# A nanobody against a Beggiatoa lipoprotein

The surface covered by this nanobody combined a helix bearing hydrophobic and charged side chains, an adjoining stretch of β-strand and a group of loops. It belonged to a putative periplasmic or secreted lipoprotein from Beggiatoa. All structures and binding effects described here were predicted by computation, and none was measured.

Target sequence: MPPVPALSALEVIRKFQRLGWVIRRQTGSHIMMNKVGHPALLVVPNHPEVARGTLRGLIRVAGLTVEEFIKA

Starting nanobody: QVKLEESGGGLVQAGGSLRLSCAASGRTSSIVIDGWFRQTPGKERELVAAITAASGNTHYADSVKGRFTISRDNAKSTVYLQMNSLKPEDTAVYYCAAVLLGVPSEYWGPGTQVTVSS

The predicted pose of the binder on its target:
């Protein structure tokens, strides 16, 4: 099982977009994404870096493996 | 739709400076984050810097921290990358990129070549 990478918010968002997630709303501190047909809401911190624990949580909420996310 | 177009690339000696510009046109109010990536032949594009459109929060790759500065002029929908203390290792095609509200697609410019000679 590959480790969760260290990525910026831009890199995280781009990978989720390639997987069909869409930005629906933003605040100064958070970006909200959803995907048609998926019940979850991703809340991505709009920080310079996304903590690995936060990213792990987003991957789990999105119903993905780490491998699927990394390959996106 | 959004169209991105880079300018300002060129040849510069090591230790020199360049300023890249990325002009956005179209539905520019939907831009959430702008970024600069760079690519050398045979390698994947790597993130250089990013800036949020709403708050101006910035992020830099470790390899450019302290030398490069990203900024955004919201009135012109233009993003800049000020590159100082350039090294031969910074030689690459630089691409500007944007992610937008309401669409799943990422947007890229065609790229601009930066060549740093020793």
């Amino acid at each position: 099982m590959p480790p969760v990478p260290a990525l910026s918010a831009l890199e995280v968002i781009r990978k989720f977009q390639r997987l069909g997630w869409v930005i629906r709303r933003q605040t100064g501190s958070h970006i909200m994404m959803n995907k048609v047909g998926h019940p979850a809401l991703l809340v991505v911190p709009n920080h310079p870096e996304v903590a690995r624990g936060t990213l792990r949580g987003l991957i789990r909420v999105a119903g993905l493996t780490v491998e699927e996310f990394i390959k996106a | 739709q959004v169209k991105l177009e880079e300018s300002g690339g060129g040849l510069v000696q090591a230790g020199g400076s360049l300023r890249l510009s990325c002009a956005a046109s179209g539905r520019t109010s939907s831009i959430v984050i702008d970024g600069w990536f760079r690519q050398t032949p045979g390698k994947e594009r790597e993130l250089v810097a990013a800036i949020t459109a709403a708050s101006g929060n910035t992020h830099y790759a470790d390899s450019v921290k302290g030398r490069f500065t990203i900024s955004r002029d919201n009135a012109k929908s233009t993003v800049y990358l000020q590159m100082n203390s350039l090294k031969p290792e910074d030689t690459a095609v630089y691409y500007c990129a944007a992610v937008l509200l309401g669409v799943p697609s990422e947007y890229w410019g065609p790229g601009t070549q930066v060549t740093v000679s020793s």

Residues are numbered sequentially along each chain, without an antibody numbering scheme.

In the starting model, the binder's I33, F37, A50 and V99 gathered around L10 of the target helix, while its E106 formed salt bridges with target R14 and R18. The binder's third complementarity-determining region (CDR3) ran along the target strand at V22 to R24, and CDR2 faced the target loop from N46 to E49. Each candidate was made from, and compared with, the best design so far, called the incumbent.

## The strand edge and its surroundings

The first candidate carried G35->Y/L101->S, and predicted affinity fell. In CDR1, G35 had only grazed target L10, whereas L101 in CDR3 had rested against target I23, R24 and R25. The candidate could not be placed reliably on the target. Tyrosine may have crowded the space left by glycine, or serine may have given up useful packing, but the effects could not be separated.

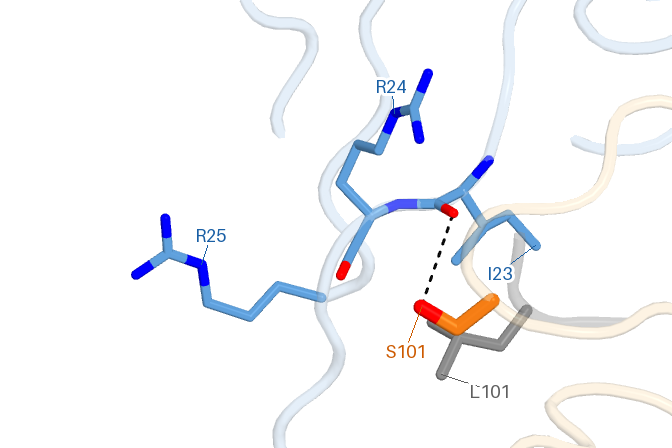
Binder L101->S is shown with the old side chain in gray, the new one in orange and target I23, R24 and R25 in blue. Throughout, dashed lines are the polar contacts of just the one model drawn; the text goes by what most predictions agree on, which may be fewer bonds.

With G102->P in CDR3, the modelled interface deteriorated. The glycine backbone had been hydrogen-bonded to the backbone of target I23, and no dependable arrangement emerged for its replacement. Proline lacks an amide hydrogen and restricts the chain's shape, either of which could have spoiled pairing with a strand edge.

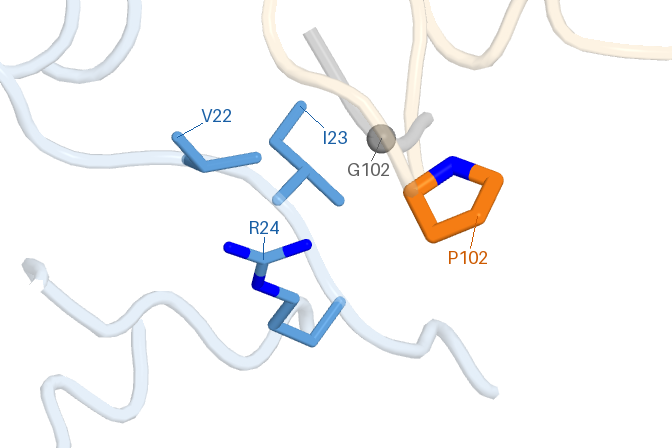
Binder G102->P is overlaid on the incumbent's pose beside target V22, I23 and R24.

The CDR2 change N57->S was predicted to be tolerated, without gain. Asparagine had brushed target N46, and serine made no lasting contact, so little appeared to depend on either small polar side chain. The starting design remained the incumbent.

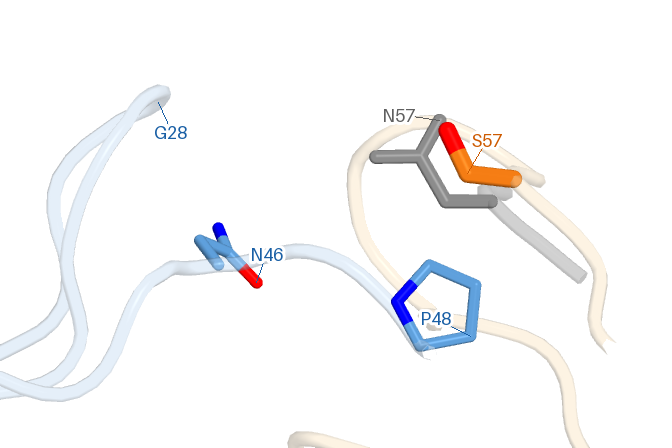
Binder N57->S is shown with target G28, N46 and P48.

L100->I, in CDR3, was expected to hurt. Leucine had made only marginal contact with target Q17 and I23, and the candidate's placement was uncertain, so the contacts did not explain the result. Isoleucine branches closer to the backbone and may have disturbed the loop itself.

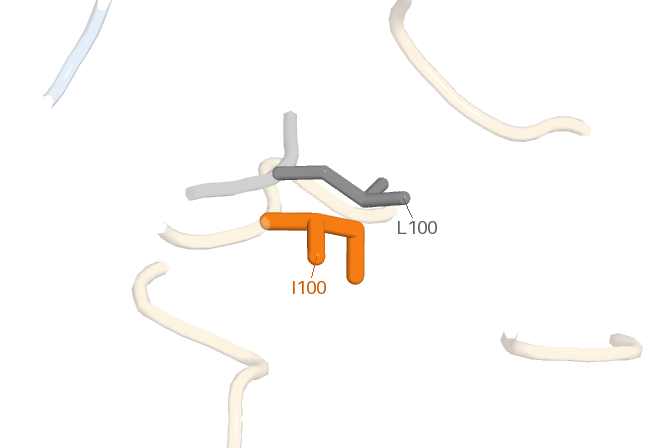
Binder L100->I is shown with no target residue near enough to be drawn.

When G35->D/S55->N/L100->I was tried, predicted affinity fell. The original residues had lain just within reach of the target: G35 at L10, S55 at N46, and L100 at Q17 and I23. No trustworthy complex was obtained. A carboxylate beside hydrophobic L10 could have been costly, but L100->I had already been unfavorable alone and might have accounted for the decline.

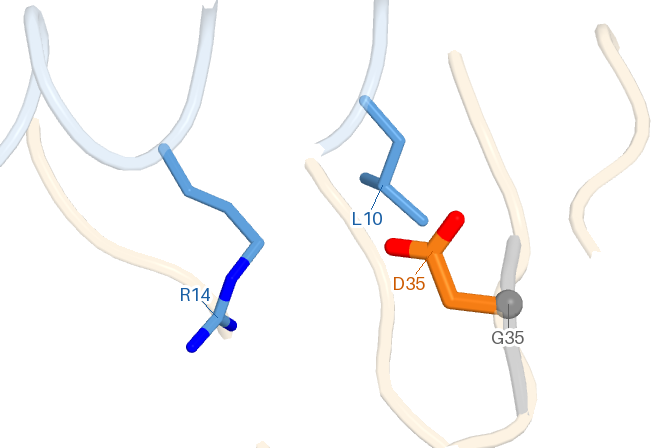
Binder G35->D is superimposed on the incumbent's pose near target L10 and R14.

## The helix arginines and the loop facing CDR2

The pair T52->W/E106->D left predicted affinity about level and was not kept. In CDR2, T52 had leaned on target N46; tryptophan hydrogen-bonded to that residue and reached target A9, H47 and P48. In CDR3, the shorter aspartate preserved the salt bridges to target R14 and R18 and also lay against R14. Elsewhere, binder V32 lost its packing with target I23 and I31, and binder H59 lost its hydrogen bond to the P48 backbone. Gains and losses may have cancelled.

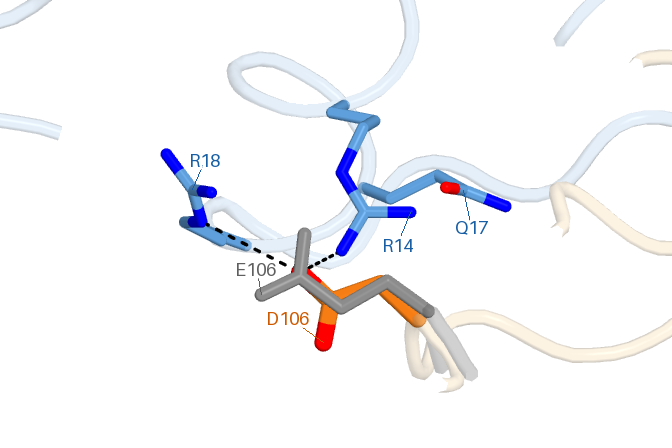
Binder E106->D is shown with target R14, Q17 and R18.

A54->T, in CDR2, left the modelled interface essentially as good as before. Both alanine and threonine merely skimmed target Q26, consistent with a peripheral position where the added hydroxyl found no partner.

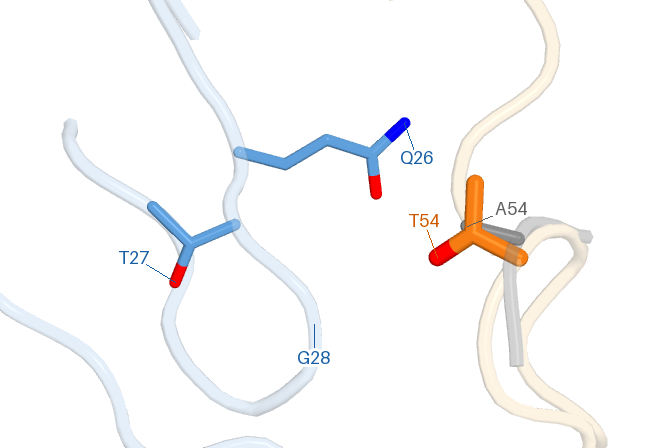
Binder A54->T appears beside target Q26, T27 and G28.

The CDR3 change V103->Y was expected neither to help nor to hurt. Both residues hydrogen-bonded to target Q17 through their backbone, which probably explained why a much larger side chain mattered so little. The starting design still stood.

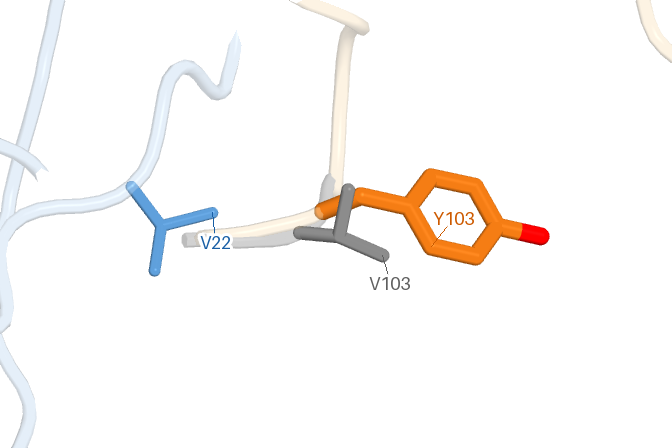
Binder V103->Y is shown near target V22.

With N57->W/V103->N, the modelled interface improved, and this candidate became the incumbent. Where N57 had hardly reached target N46, tryptophan lay against target H47 and P48, whose rings offer a good surface for a flat aromatic side chain. N103 lost the backbone hydrogen bond to target Q17 and only grazed Q17 and V22.

Other contacts shifted too. The backbones of binder A98 and Y107 gained hydrogen bonds to target R14, and binder P104 settled against Q17, while binder F37 left R14 and H59 lost its bond to the P48 backbone. The tryptophan was a plausible source of the gain, although this candidate alone could not establish that.

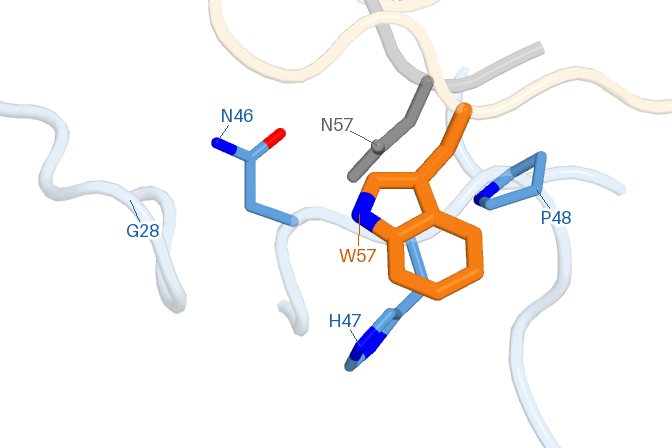
Binder N57->W is shown with target G28, N46, H47 and P48.

## The helix face and the CDR3 loop

E106->N was predicted to be severely damaging. Glutamate had lain along target R14 and formed salt bridges with R14 and R18; with asparagine, no convincing complex emerged. Asparagine is close in size to aspartate, which had retained those bridges in an earlier candidate. The comparison suggested that negative charge mattered more here than side-chain length.

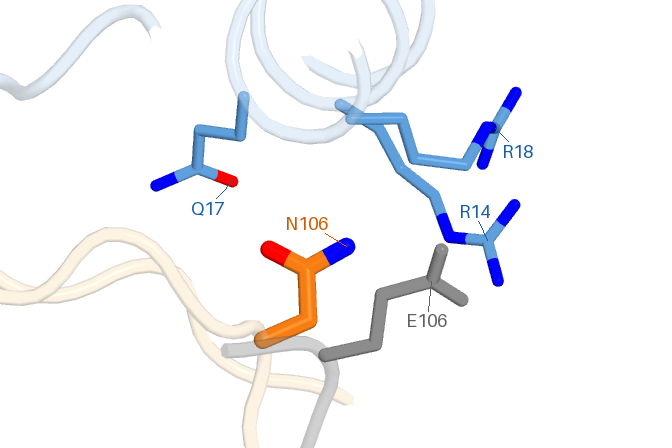
Binder E106->N appears with target R14, Q17 and R18.

After I33->R in CDR1, predicted affinity fell sharply. Isoleucine had nestled against target A9 and L10, and the arginine candidate had no reliable placement. A long, charged side chain was probably ill suited to this nonpolar patch, where it would have had to shed water and find extra room.

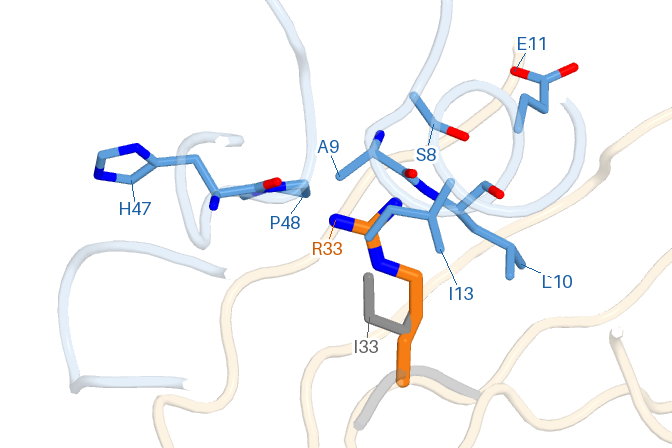
Binder I33->R is overlaid on the incumbent's pose among target S8, A9, L10, E11, I13, H47 and P48.

The CDR3 combination N103->F/P104->F/E106->L made the modelled interface deteriorate greatly. N103 had contributed little contact, but P104 had fitted against target Q17 and V22, and E106 had paired with the helix arginines. The new contacts could not be assigned with confidence. Given the result of E106->N, losing the charge could have been sufficient, so neither phenylalanine could be judged separately.

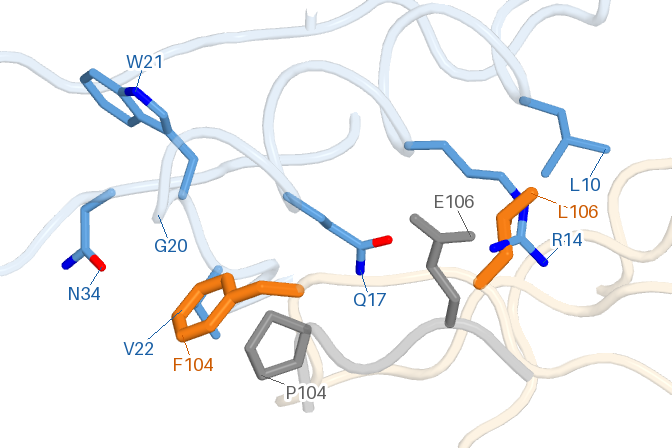
Binder P104->F/E106->L is laid onto the incumbent's pose near target L10, R14, Q17, W21 and V22.

N103->P was expected to hurt badly. Asparagine had only brushed target Q17 and V22, and the candidate could not be positioned dependably, so the contacts offered little explanation. Because valine, tyrosine and asparagine had all been accommodated here, proline's constraint on the backbone was the likelier cause. The incumbent remained the N57->W/V103->N design.

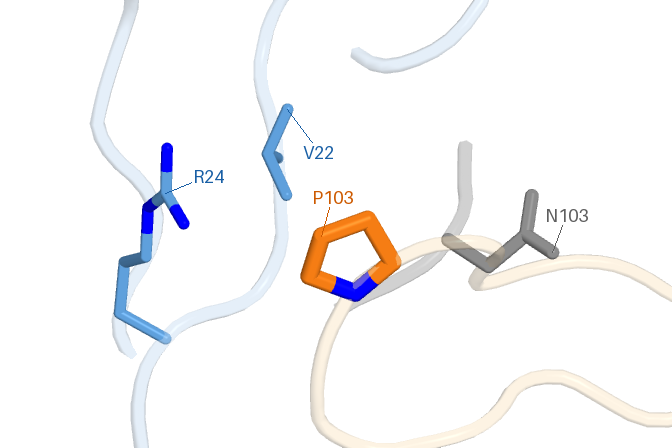
Binder N103->P is shown beside target V22 and R24.

## CDR2 and the target loops

S55->H was predicted to be advantageous and was carried forward. Serine had scarcely met target N46, whereas histidine rested on target G28 and hydrogen-bonded to its backbone. Glycine leaves its main chain accessible, and the longer reach and polar ring of histidine appeared to suit that opening.

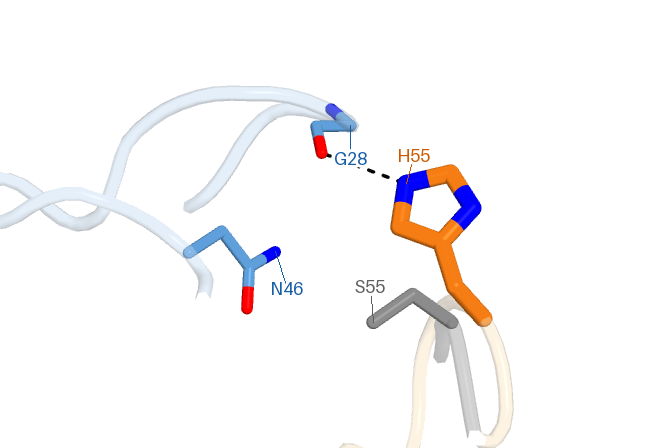
Binder S55->H is shown with target G28 and N46.

With A54->R/H55->N/W57->R, predicted affinity fell steeply. A54 had been at the fringe of target Q26 and N46, but H55 had engaged G28, and W57 had covered H47 and P48. No credible bound arrangement was found. Removing both rings may have stripped CDR2 of its packing, and the neighboring arginines may have repelled each other, but no single change could be blamed.

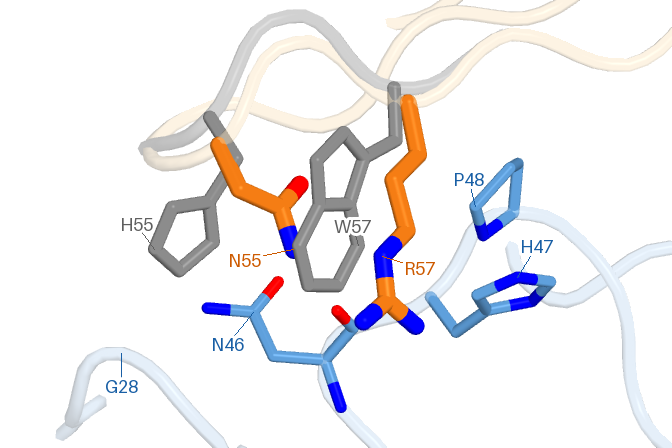
Binder H55->N/W57->R is superimposed on the incumbent's pose with target G28, N46, H47 and P48.

The single change W57->T was predicted to be damaging, and tryptophan stayed. Threonine kept contact with target P48 but no longer covered H47. This isolated position 57 and supported the inference that a broad ring spanning both residues served better than a small polar side chain.

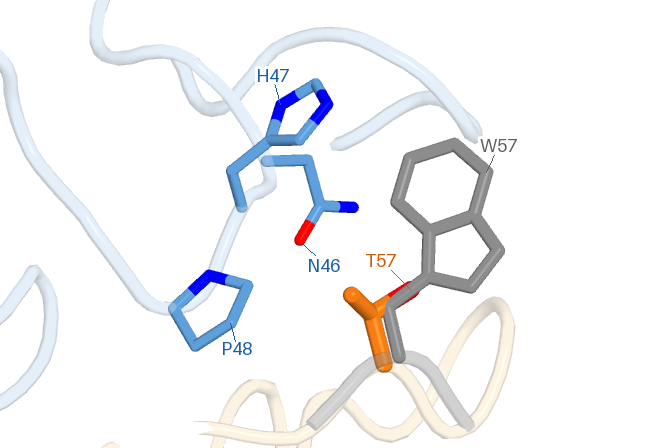
Binder W57->T appears beside target N46, H47 and P48.

On the change T52->N, predicted affinity rose greatly, giving a new incumbent. Threonine had by then been lying against target H47 and P48; asparagine instead hydrogen-bonded to target Q26 and N46. Its amide can both donate and accept hydrogen bonds, which probably suited these target amides. Packing also appeared between binder F37 and target R14, H55 and Q26, and W57 and A9, while binder V32 drew away from Q26 and I31, and I33 from A9. Some of the benefit may therefore have come from a wider resettling.

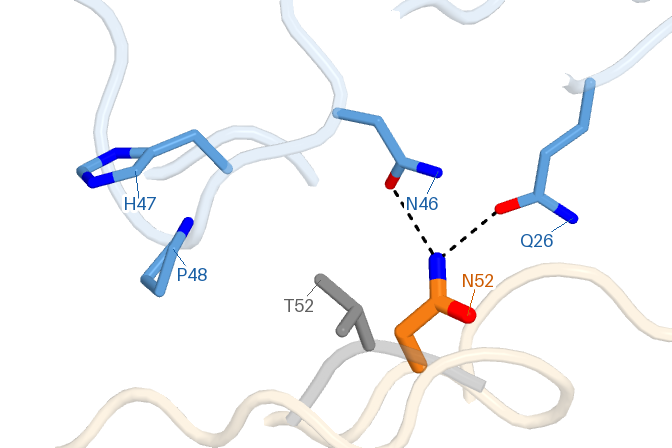
Binder T52->N is shown with target Q26, N46, H47 and P48.

## CDR1 and CDR3 beside the helix and strand

D34->T/L100->Q/L101->I was expected to help, and all three changes were kept. Before and after, position 34 only grazed target L10, and position 100 only grazed Q17 and I23. I101 rested on target R24 alone, where leucine had also met I23 and R25. Binder V32 regained target I31, but F37 lost its packing with R14, and H55 its packing with Q26 and G28. These contacts did not explain the improvement, and no individual change could be credited.

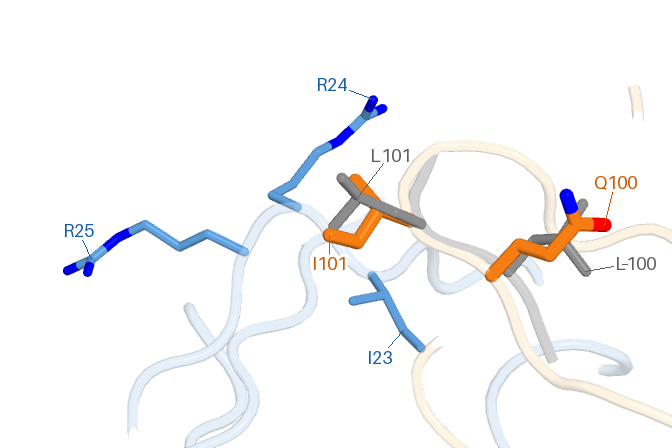
Binder L100->Q/L101->I is shown beside target I23, R24 and R25.

## The complete interface

That candidate was the best overall, with a confidently modelled interface and a predicted affinity far above that of the start. It carried D34->T/T52->N/S55->H/N57->W/L100->Q/L101->I/V103->N.

Final nanobody: QVKLEESGGGLVQAGGSLRLSCAASGRTSSIVITGWFRQTPGKERELVAAINAAHGWTHYADSVKGRFTISRDNAKSTVYLQMNSLKPEDTAVYYCAAVQIGNPSEYWGPGTQVTVSS

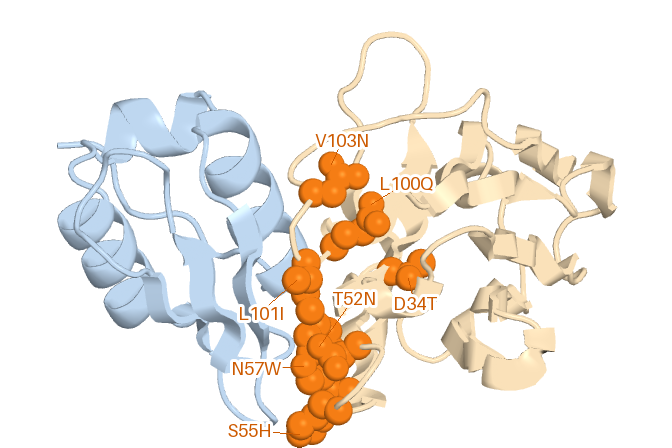
The whole final complex is shown with the target in pale blue, the binder in pale orange and the side chains that differ from the start as orange spheres.

On the target helix, the predictions favored nonpolar cover for L10, supplied by binder I33, F37 and V99, together with an acidic residue at binder position 106 facing R14 and R18. Along the strands, they favored G102 paired with the backbone of target I23, in a setting where binder I101 met R24, P104 met V22, and V32 met I23, Q26 and I31.

At the target loops, the preferred binder residues were a compact amide at 52, hydrogen-bonded to N46, and a large aromatic at 57. In the final model, W57 covered target A9, H47 and P48 and also hydrogen-bonded to N46, with binder H59 alongside on S8, P48 and E49. Histidine was favored over serine at 55, although its contact with target G28 did not persist in the final model.

The predictions argued against neutralizing binder position 106, placing arginine at 33, shrinking W57, or introducing isoleucine at 100 or proline at 102 or 103. Larger residues at 35 were also suspect, though they were tried only alongside other changes.